# An antibody Fv against sporulation protein YqfC

The starting design is an antibody Fv modelled against sporulation protein YqfC from Bacillota; the target sequence may cover just one domain. All structures and changes in binding described here come from computation, not from measurement.

Target: MGDIMLKDLRTYILENEFKINILIGKIDIVNYIEIDHFDDTKIMVRYEKGLVVIKGENLTISKLLNDELLILGKIKSFEFK

Starting design: VH: QVQLVQSGAEVKKPGSSVKVSCKASGGTFSRTIVSWVRQAPGQGLEWMGWILTVSGDTNYAQKFQGRVIITADESSNTAYMELNSLKSEDTAVYYCAKGPSGGSGGYSLSEALLLGIWGQGTMVTVSS VL: DIVLTQTPLSLPVSLGDQASISCRSSQSLLNSNGNIYLHWYLQKPGQSPKLLIYKGSNRFSGVPDRFSGSGSGTDFTLKISRVEAEDLGVYFCSQSRLFDPVTFGAGTKLELK

Modelled complex:
Amino acid sequence: MGDIMLKDLRTYILENEFKINILIGKIDIVNYIEIDHFDDTKIMVRYEKGLVVIKGENLTISKLLNDELLILGKIKSFEFK
Amino acid sequence: QVQLVQSGAEVKKPGSSVKVSCKASGGTFSRTIVSWVRQAPGQGLEWMGWILTVSGDTNYAQKFQGRVIITADESSNTAYMELNSLKSEDTAVYYCAKGPSGGSGGYSLSEALLLGIWGQGTMVTVSS
Amino acid sequence: DIVLTQTPLSLPVSLGDQASISCRSSQSLLNSNGNIYLHWYLQKPGQSPKLLIYKGSNRFSGVPDRFSGSGSGTDFTLKISRVEAEDLGVYFCSQSRLFDPVTFGAGTKLELK
Repeated sequence: MGDIMLKDLRTYILENEFKINILIGKIDIVNYIEIDHFDDTKIMVRYEKGLVVIKGENLTISKLLNDELLILGKIKSFEFK
Repeated sequence: QVQLVQSGAEVKKPGSSVKVSCKASGGTFSRTIVSWVRQAPGQGLEWMGWILTVSGDTNYAQKFQGRVIITADESSNTAYMELNSLKSEDTAVYYCAKGPSGGSGGYSLSEALLLGIWGQGTMVTVSS
Repeated sequence: DIVLTQTPLSLPVSLGDQASISCRSSQSLLNSNGNIYLHWYLQKPGQSPKLLIYKGSNRFSGVPDRFSGSGSGTDFTLKISRVEAEDLGVYFCSQSRLFDPVTFGAGTKLELK
């Protein structure tokens, strides 16, 4: 088994995995299924294994792409359900 | 209740451009998705694209990619659709439409993409 | 693109008849969370389209209860229990499945015999 095959498999897994990337003043959500709810204090994001509830202040959508969501605002909490 | 009022009919020559405006009255374009849909005479409905008004992010139908520019100005409650390099087959009524509401009670993405409120339509005729 | 096939393309009726319009999608419009991305619009002559039914079965504000939507997955139906003169026009199904371009069916013209 070559290193190239293992790198290809790992890259594939990482590209398809649900991820929440927390940046200064930004939240990047990747490979979500749907946004079940969005307002300026709460976001509910559906993924393969369940739901994540994000609470904060002044939440706004900065970018909405095919499988990527970029949110601006102050994040108070995350809860996986 | 929110109403969408579009700019008036236009007659254009082939190769030119048209820019149609869509103004919200009795409400706002804030935090919503606005779509543009056209209908050639005697034909069905054809989605052109949408814009997320808060960010300016757009999604265009492949057929119009490179020819259409959708913009929005939240401060004036106005969205715009510009179609370039016009051809006779672009003769159609052009509609703007938006989701029914995204107020303080929140919304889902699927509800934001509904075409709940439509403008009156703008006839664009492309002829020499 | 997701293709929506409406049948029939023309539906002649008498006032008071029941009417039924079918929409079949080339791909499932049912989300794992139970959301349905299929919607119905009515365009009366000389008017803009109006939303009637959203998410498969929900009546939009102001839509009479003689309109009902049903179905899931790929097969959807709009029913009118008693057709009135104001119901005449062209009915479109539409889908707004996430990450796909919005598409419409070709339309079904509801007209008097």

HC and LC mark the binder's heavy and light chains, each numbered sequentially rather than by an antibody scheme.

CDR-H3 lies along the target strand from E34 to D39. HC Y107 and HC L109 form backbone hydrogen bonds with target F38 and I35, respectively, and HC S110 hydrogen-bonds to target E34, as does LC Y37. CDR-H2 meets another strand, at target I61, S62 and L64. HC R31 rests on target D40, while LC F99 sits against target Y32, N66 and D67.

Each candidate is made from the incumbent, the best design so far, and compared with it.

## CDR-L1, CDR-H3 and CDR-H2 around the site

Tighter or looser binding after LC N33D?

Prediction: Looser. In CDR-L1, LC N33 rests against target R46, and the aspartate candidate has no reliable pose. An acid might seem to suit an arginine, but target E34 and D36 are also acidic, so repulsion may outweigh that attraction. The starting design remains the incumbent.

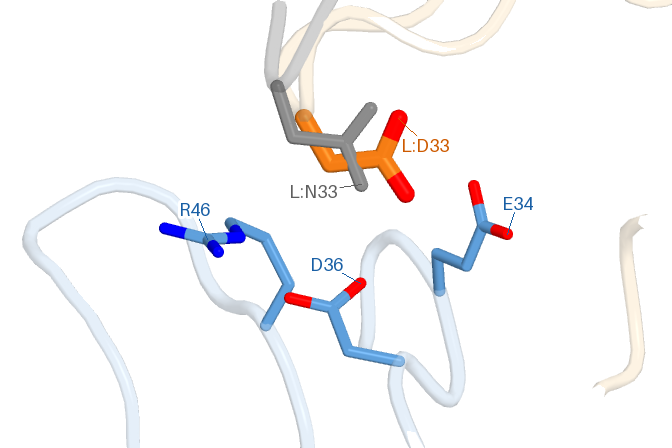
LC N33D with target E34, D36 and R46, the candidate overlaid on the earlier pose, with the old side chain gray, the new one orange and target residues blue. These views use one predicted model apiece and draw its polar contacts as dashes; the text goes by what most predictions agree on, which may be fewer bonds.

True or false: with HC S108Y, the binder no longer binds the target as well as the incumbent.

Prediction: True, it binds less well. The serine in CDR-H3 lies against target D36. Tyrosine keeps a hydroxyl but carries it far out on a ring, which may give up that close fit without finding another. Its placement is too uncertain to tell, and the mutation is dropped.

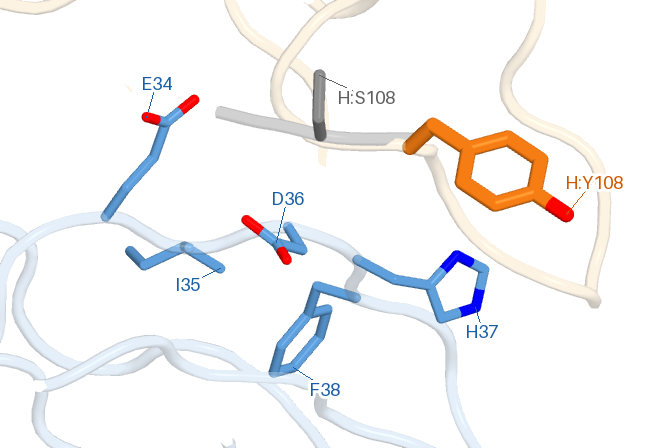
HC S108Y with target E34 through F38.

Report the expected binding outcome of HC S55P relative to the incumbent.

Prediction: Likely impaired. HC S55, in CDR-H2, touches target S62 and hydrogen-bonds to its backbone. Proline has no hydroxyl and restricts the loop's shape, either of which could explain why this candidate finds no convincing pose. The serine stays.

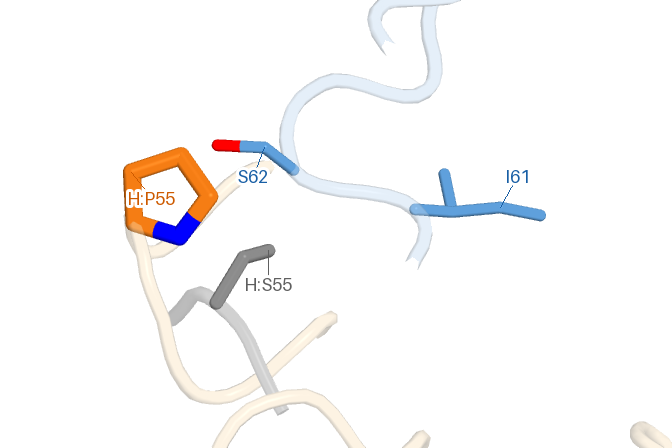
HC S55P with target I61 and S62.

## CDR-H3 along the strand from E34 to D39

If HC Y107S went into the binder, would the complex be more or less stable?

Prediction: More stable. Serine makes the same backbone hydrogen bond with target F38 as tyrosine, so that bond does not need the ring. Elsewhere, HC S55 gains a hydrogen bond to the backbone of target I61. The smaller side chain may let the loops settle better against the target. This candidate becomes the incumbent.

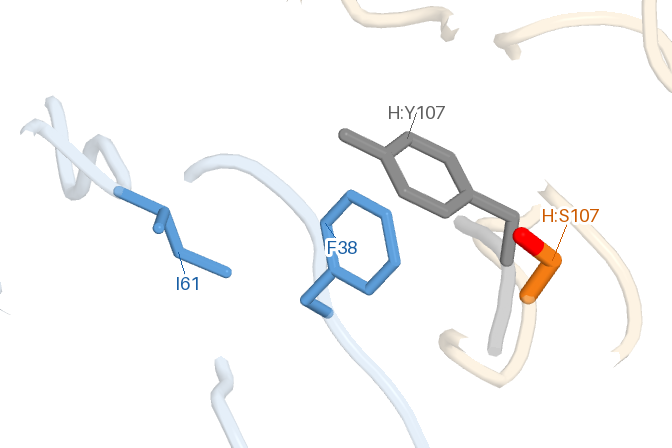
HC Y107S with target F38 and I61.

Gain, loss or no change from HC S108V?

Prediction: A large loss. Serine's contact with target D36 gives way to an uncertain pose. Valine puts a nonpolar branch right beside the backbone, which may crowd the strand without reaching any useful surface. It is not kept.

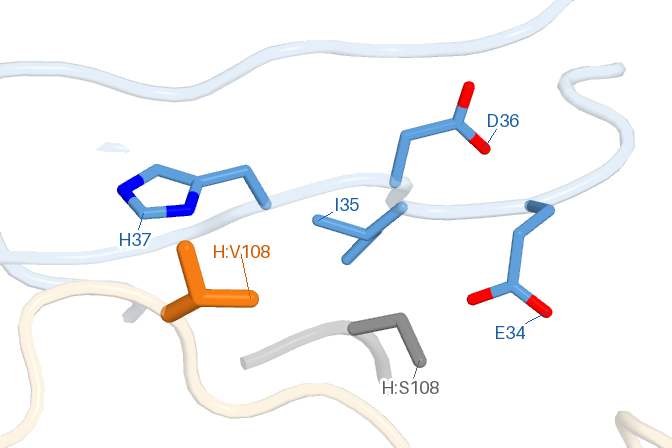
HC S108V with target E34 through H37, the candidate overlaid on the earlier pose.

Tighter or looser binding after HC S110G?

Prediction: Much looser. In the incumbent, HC S110 hydrogen-bonds to target E34 through both backbone and side chain. Glycine removes the hydroxyl and adds flexibility, probably weakening this hold on the carboxylate. No dependable pose emerges, and the incumbent stands.

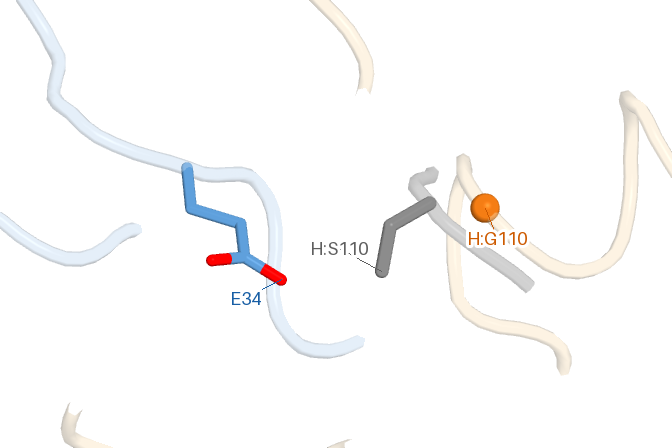
HC S110G with target E34.

True or false: with HC S110F, the binder no longer binds the target as well as the incumbent.

Prediction: True, it binds far less well. Phenylalanine cannot replace serine's side-chain hydrogen bond, and it brings a large nonpolar ring toward the charge of target E34. That mismatch may be why the complex is poorly defined. The candidate is set aside.

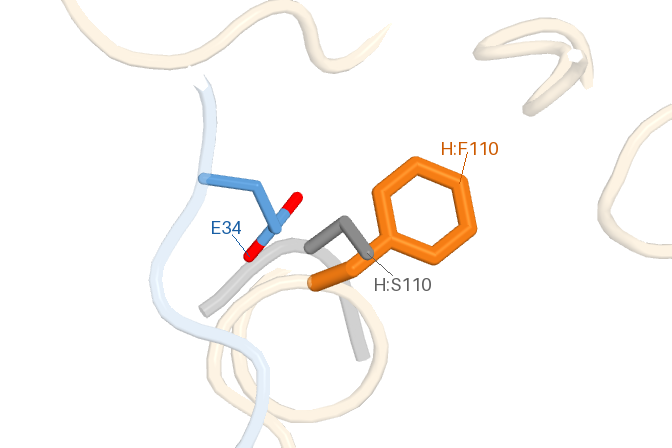
HC S110F with target E34, the candidate overlaid on the earlier pose.

Report the expected binding outcome of HC S107G relative to the incumbent.

Prediction: Likely severely impaired. HC S107 bonds to target F38 through its backbone, which glycine could also do in principle, yet the candidate cannot be placed reliably. Tyrosine and serine both support the bond, so the likelier problem is extra freedom in a loop already rich in glycine. HC S107 is retained.

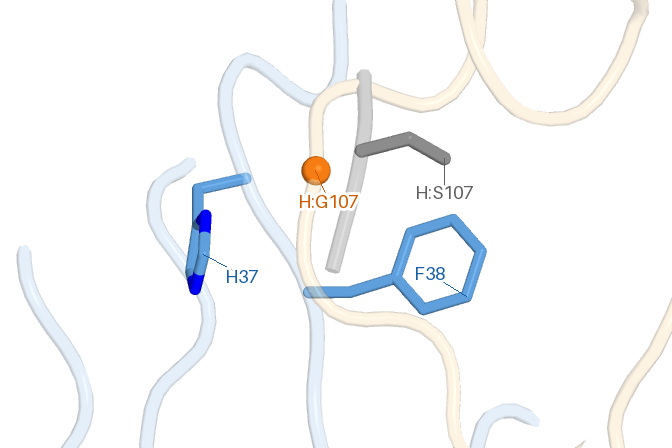
HC S107G with target H37 and F38.

If HC S110N went into the binder, would the complex be more or less stable?

Prediction: Much less stable. Asparagine can donate hydrogen bonds, but no trustworthy pose shows it taking over serine's bonds to target E34. Together with glycine and phenylalanine, this suggests that the position needs serine's short reach as well as its polarity. The incumbent is unchanged.

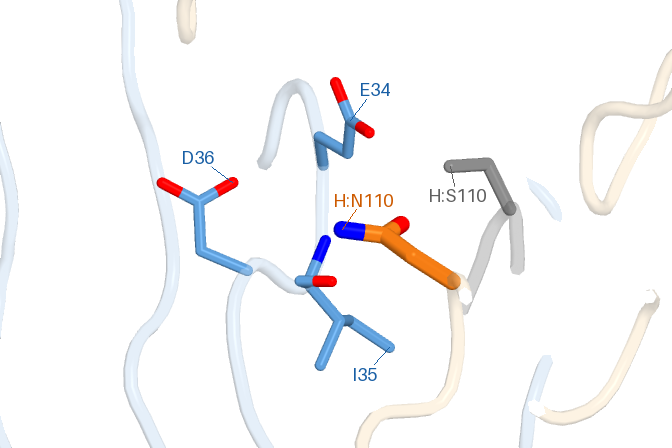
HC S110N with target E34, I35 and D36.

Gain, loss or no change from HC G106N?

Prediction: A large loss. HC G106 only grazes target H37, F38 and D39, and with asparagine the pose becomes uncertain. Such light contact hardly explains the result; the loop may need glycine's small size or its unusual backbone angles. The glycine stays.

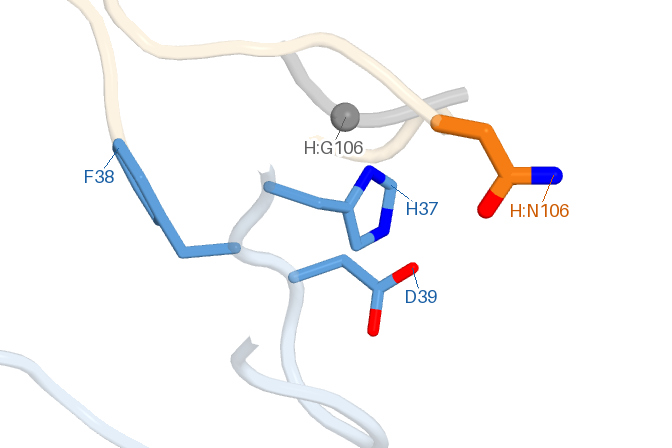
HC G106N with target H37, F38 and D39.

Tighter or looser binding after HC G105L?

Prediction: Much looser. HC G105 brushes target H37 and D39, and the leucine candidate has no settled position on the target. These polar neighbours offer little to a hydrophobic side chain, and replacing glycine may also distort the loop. The mutation is discarded.

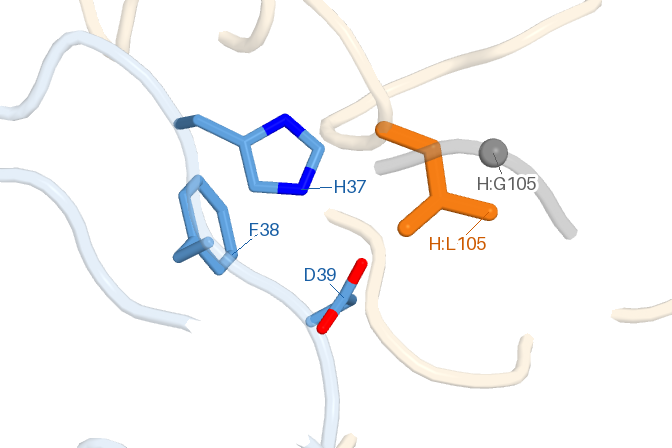
HC G105L with target H37, F38 and D39, the candidate overlaid on the earlier pose.

True or false: with HC G105P, the binder no longer binds the target as well as the incumbent.

Prediction: True, it binds less well. Where glycine skims target H37 and D39, proline skims F38 and D39. The backbone of HC G106 gains a hydrogen bond to target H37, but HC S55 loses its bond to the backbone of target I61. Proline costs less than leucine, though both results suggest that the loop sits best with glycine, which is kept.

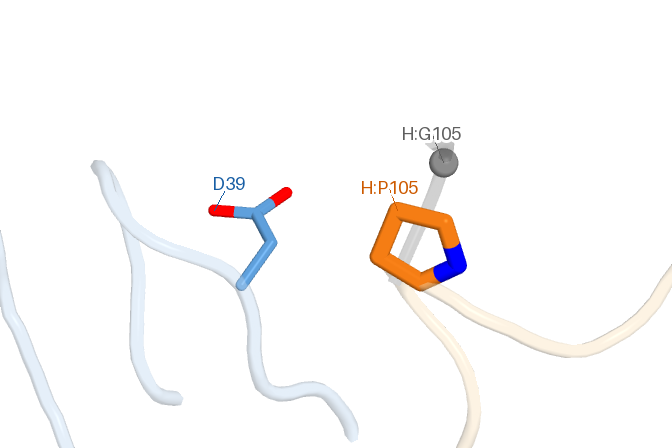
HC G105P with target D39, the earlier binder overlaid on the new pose.

Report the expected binding outcome of HC L109K relative to the incumbent.

Prediction: Likely severely impaired. The backbone of HC L109 hydrogen-bonds to target E34 and I35, while its side chain nestles against target I35 and L64. Lysine yields no credible pose, probably because it brings a charge into that hydrophobic patch. The leucine remains.

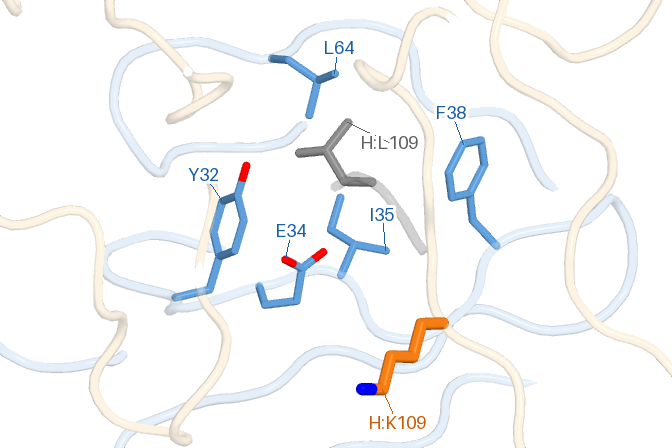
HC L109K with target Y32, E34, I35, F38 and L64, the candidate overlaid on the earlier pose.

If HC S108W went into the binder, would the complex be more or less stable?

Prediction: Much more stable. Serine simply rests on target D36, whereas tryptophan lies against target I35, H37 and F38 and forms backbone hydrogen bonds with I35 and D36.

The surroundings rearrange too. HC R31 gains contact with target F38 and D39, and HC V54 trades target T60 for F38. HC S107 loses its backbone bond to target F38, and HC A112 also loses touch with that residue.

The broad indole ring plausibly covers nonpolar surface that serine and valine cannot reach. Size or aromaticity alone is an incomplete explanation, since tyrosine is predicted to weaken binding, although that candidate still has HC Y107. The incumbent is now HC Y107S/S108W.

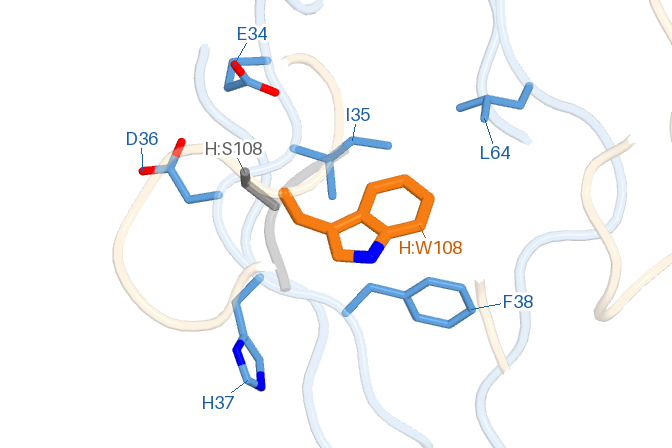
HC S108W with target E34 through F38 and L64.

## CDR-L3 and the target loop at L65 and N66

Gain, loss or no change from LC D100F?

Prediction: A gain. The aspartate has no consistent contact with the target. Phenylalanine presses against target L65 and N66, and its backbone hydrogen-bonds to N66. Further contacts appear: LC L98 meets target N66, HC L52 meets target F38, and HC N59 hydrogen-bonds to the backbone of target L64. A nonpolar ring suits the leucine and may steady the whole Fv. The mutation joins the incumbent.

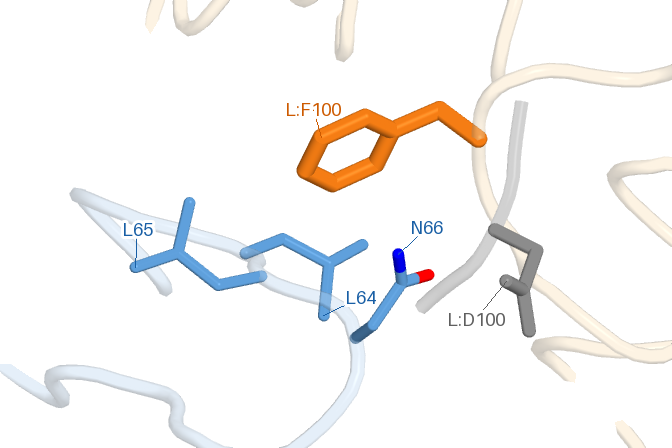
LC D100F with target L64, L65 and N66, the earlier binder overlaid on the new pose.

Tighter or looser binding after LC F100R?

Prediction: Much looser. Arginine keeps none of phenylalanine's contacts with target L65 and N66, and the pose shifts. LC F99 picks up target L64, but HC L109 loses it, HC N59 loses its hydrogen bond there, and HC L52 leaves target F38. Neither aspartate nor arginine engages the target steadily, which suggests a preference for nonpolar surface over either charge. LC F100 stays.

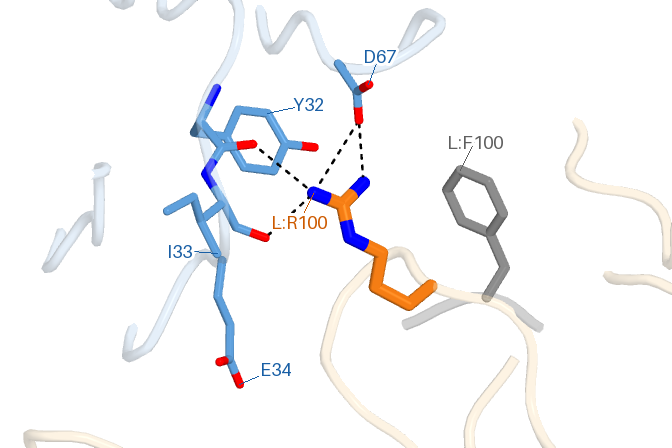
LC F100R with target Y32, I33, E34 and D67, the earlier binder overlaid on the new pose.

## The whole interface

The best design carries HC Y107S/S108W and LC D100F. It is predicted to bind far better than the starting design, and its interface is modelled with confidence.

Final design: VH: QVQLVQSGAEVKKPGSSVKVSCKASGGTFSRTIVSWVRQAPGQGLEWMGWILTVSGDTNYAQKFQGRVIITADESSNTAYMELNSLKSEDTAVYYCAKGPSGGSGGSWLSEALLLGIWGQGTMVTVSS VL: DIVLTQTPLSLPVSLGDQASISCRSSQSLLNSNGNIYLHWYLQKPGQSPKLLIYKGSNRFSGVPDRFSGSGSGTDFTLKISRVEAEDLGVYFCSQSRLFFPVTFGAGTKLELK

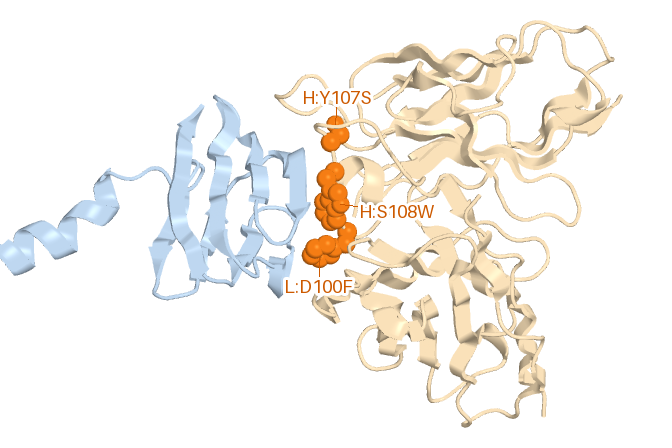
The final complex, with the target pale blue, the binder pale orange and the side chains that differ from the start as orange spheres.

The predictions favor a CDR-H3 that pairs its backbone with target I35 and D36 and covers the nearby hydrophobic residues. That means tryptophan at HC 108 against target I35 and F38, leucine at HC 109 against target I35 and L64, and serine at HC 110 for target E34. Leading into this stretch, they favor glycine at HC 105 and 106 and serine at HC 107.

On the flanks, they favor phenylalanine at LC 100 against target L65 and N66, asparagine over aspartate at LC 33, and serine at HC 55 for the backbone of target I61. HC R31 and L52 on target F38, HC D57 in a salt bridge with target K63, and LC F99 on target Y32 and N66 also support the modelled interface, but no candidate varies them.

The predictions disfavor charge at HC 109 or LC 100, proline at HC 55, glycine at HC 107, and every tested replacement of HC G105, G106 or S110. At HC 108, neither valine nor tyrosine reproduces the predicted benefit of tryptophan.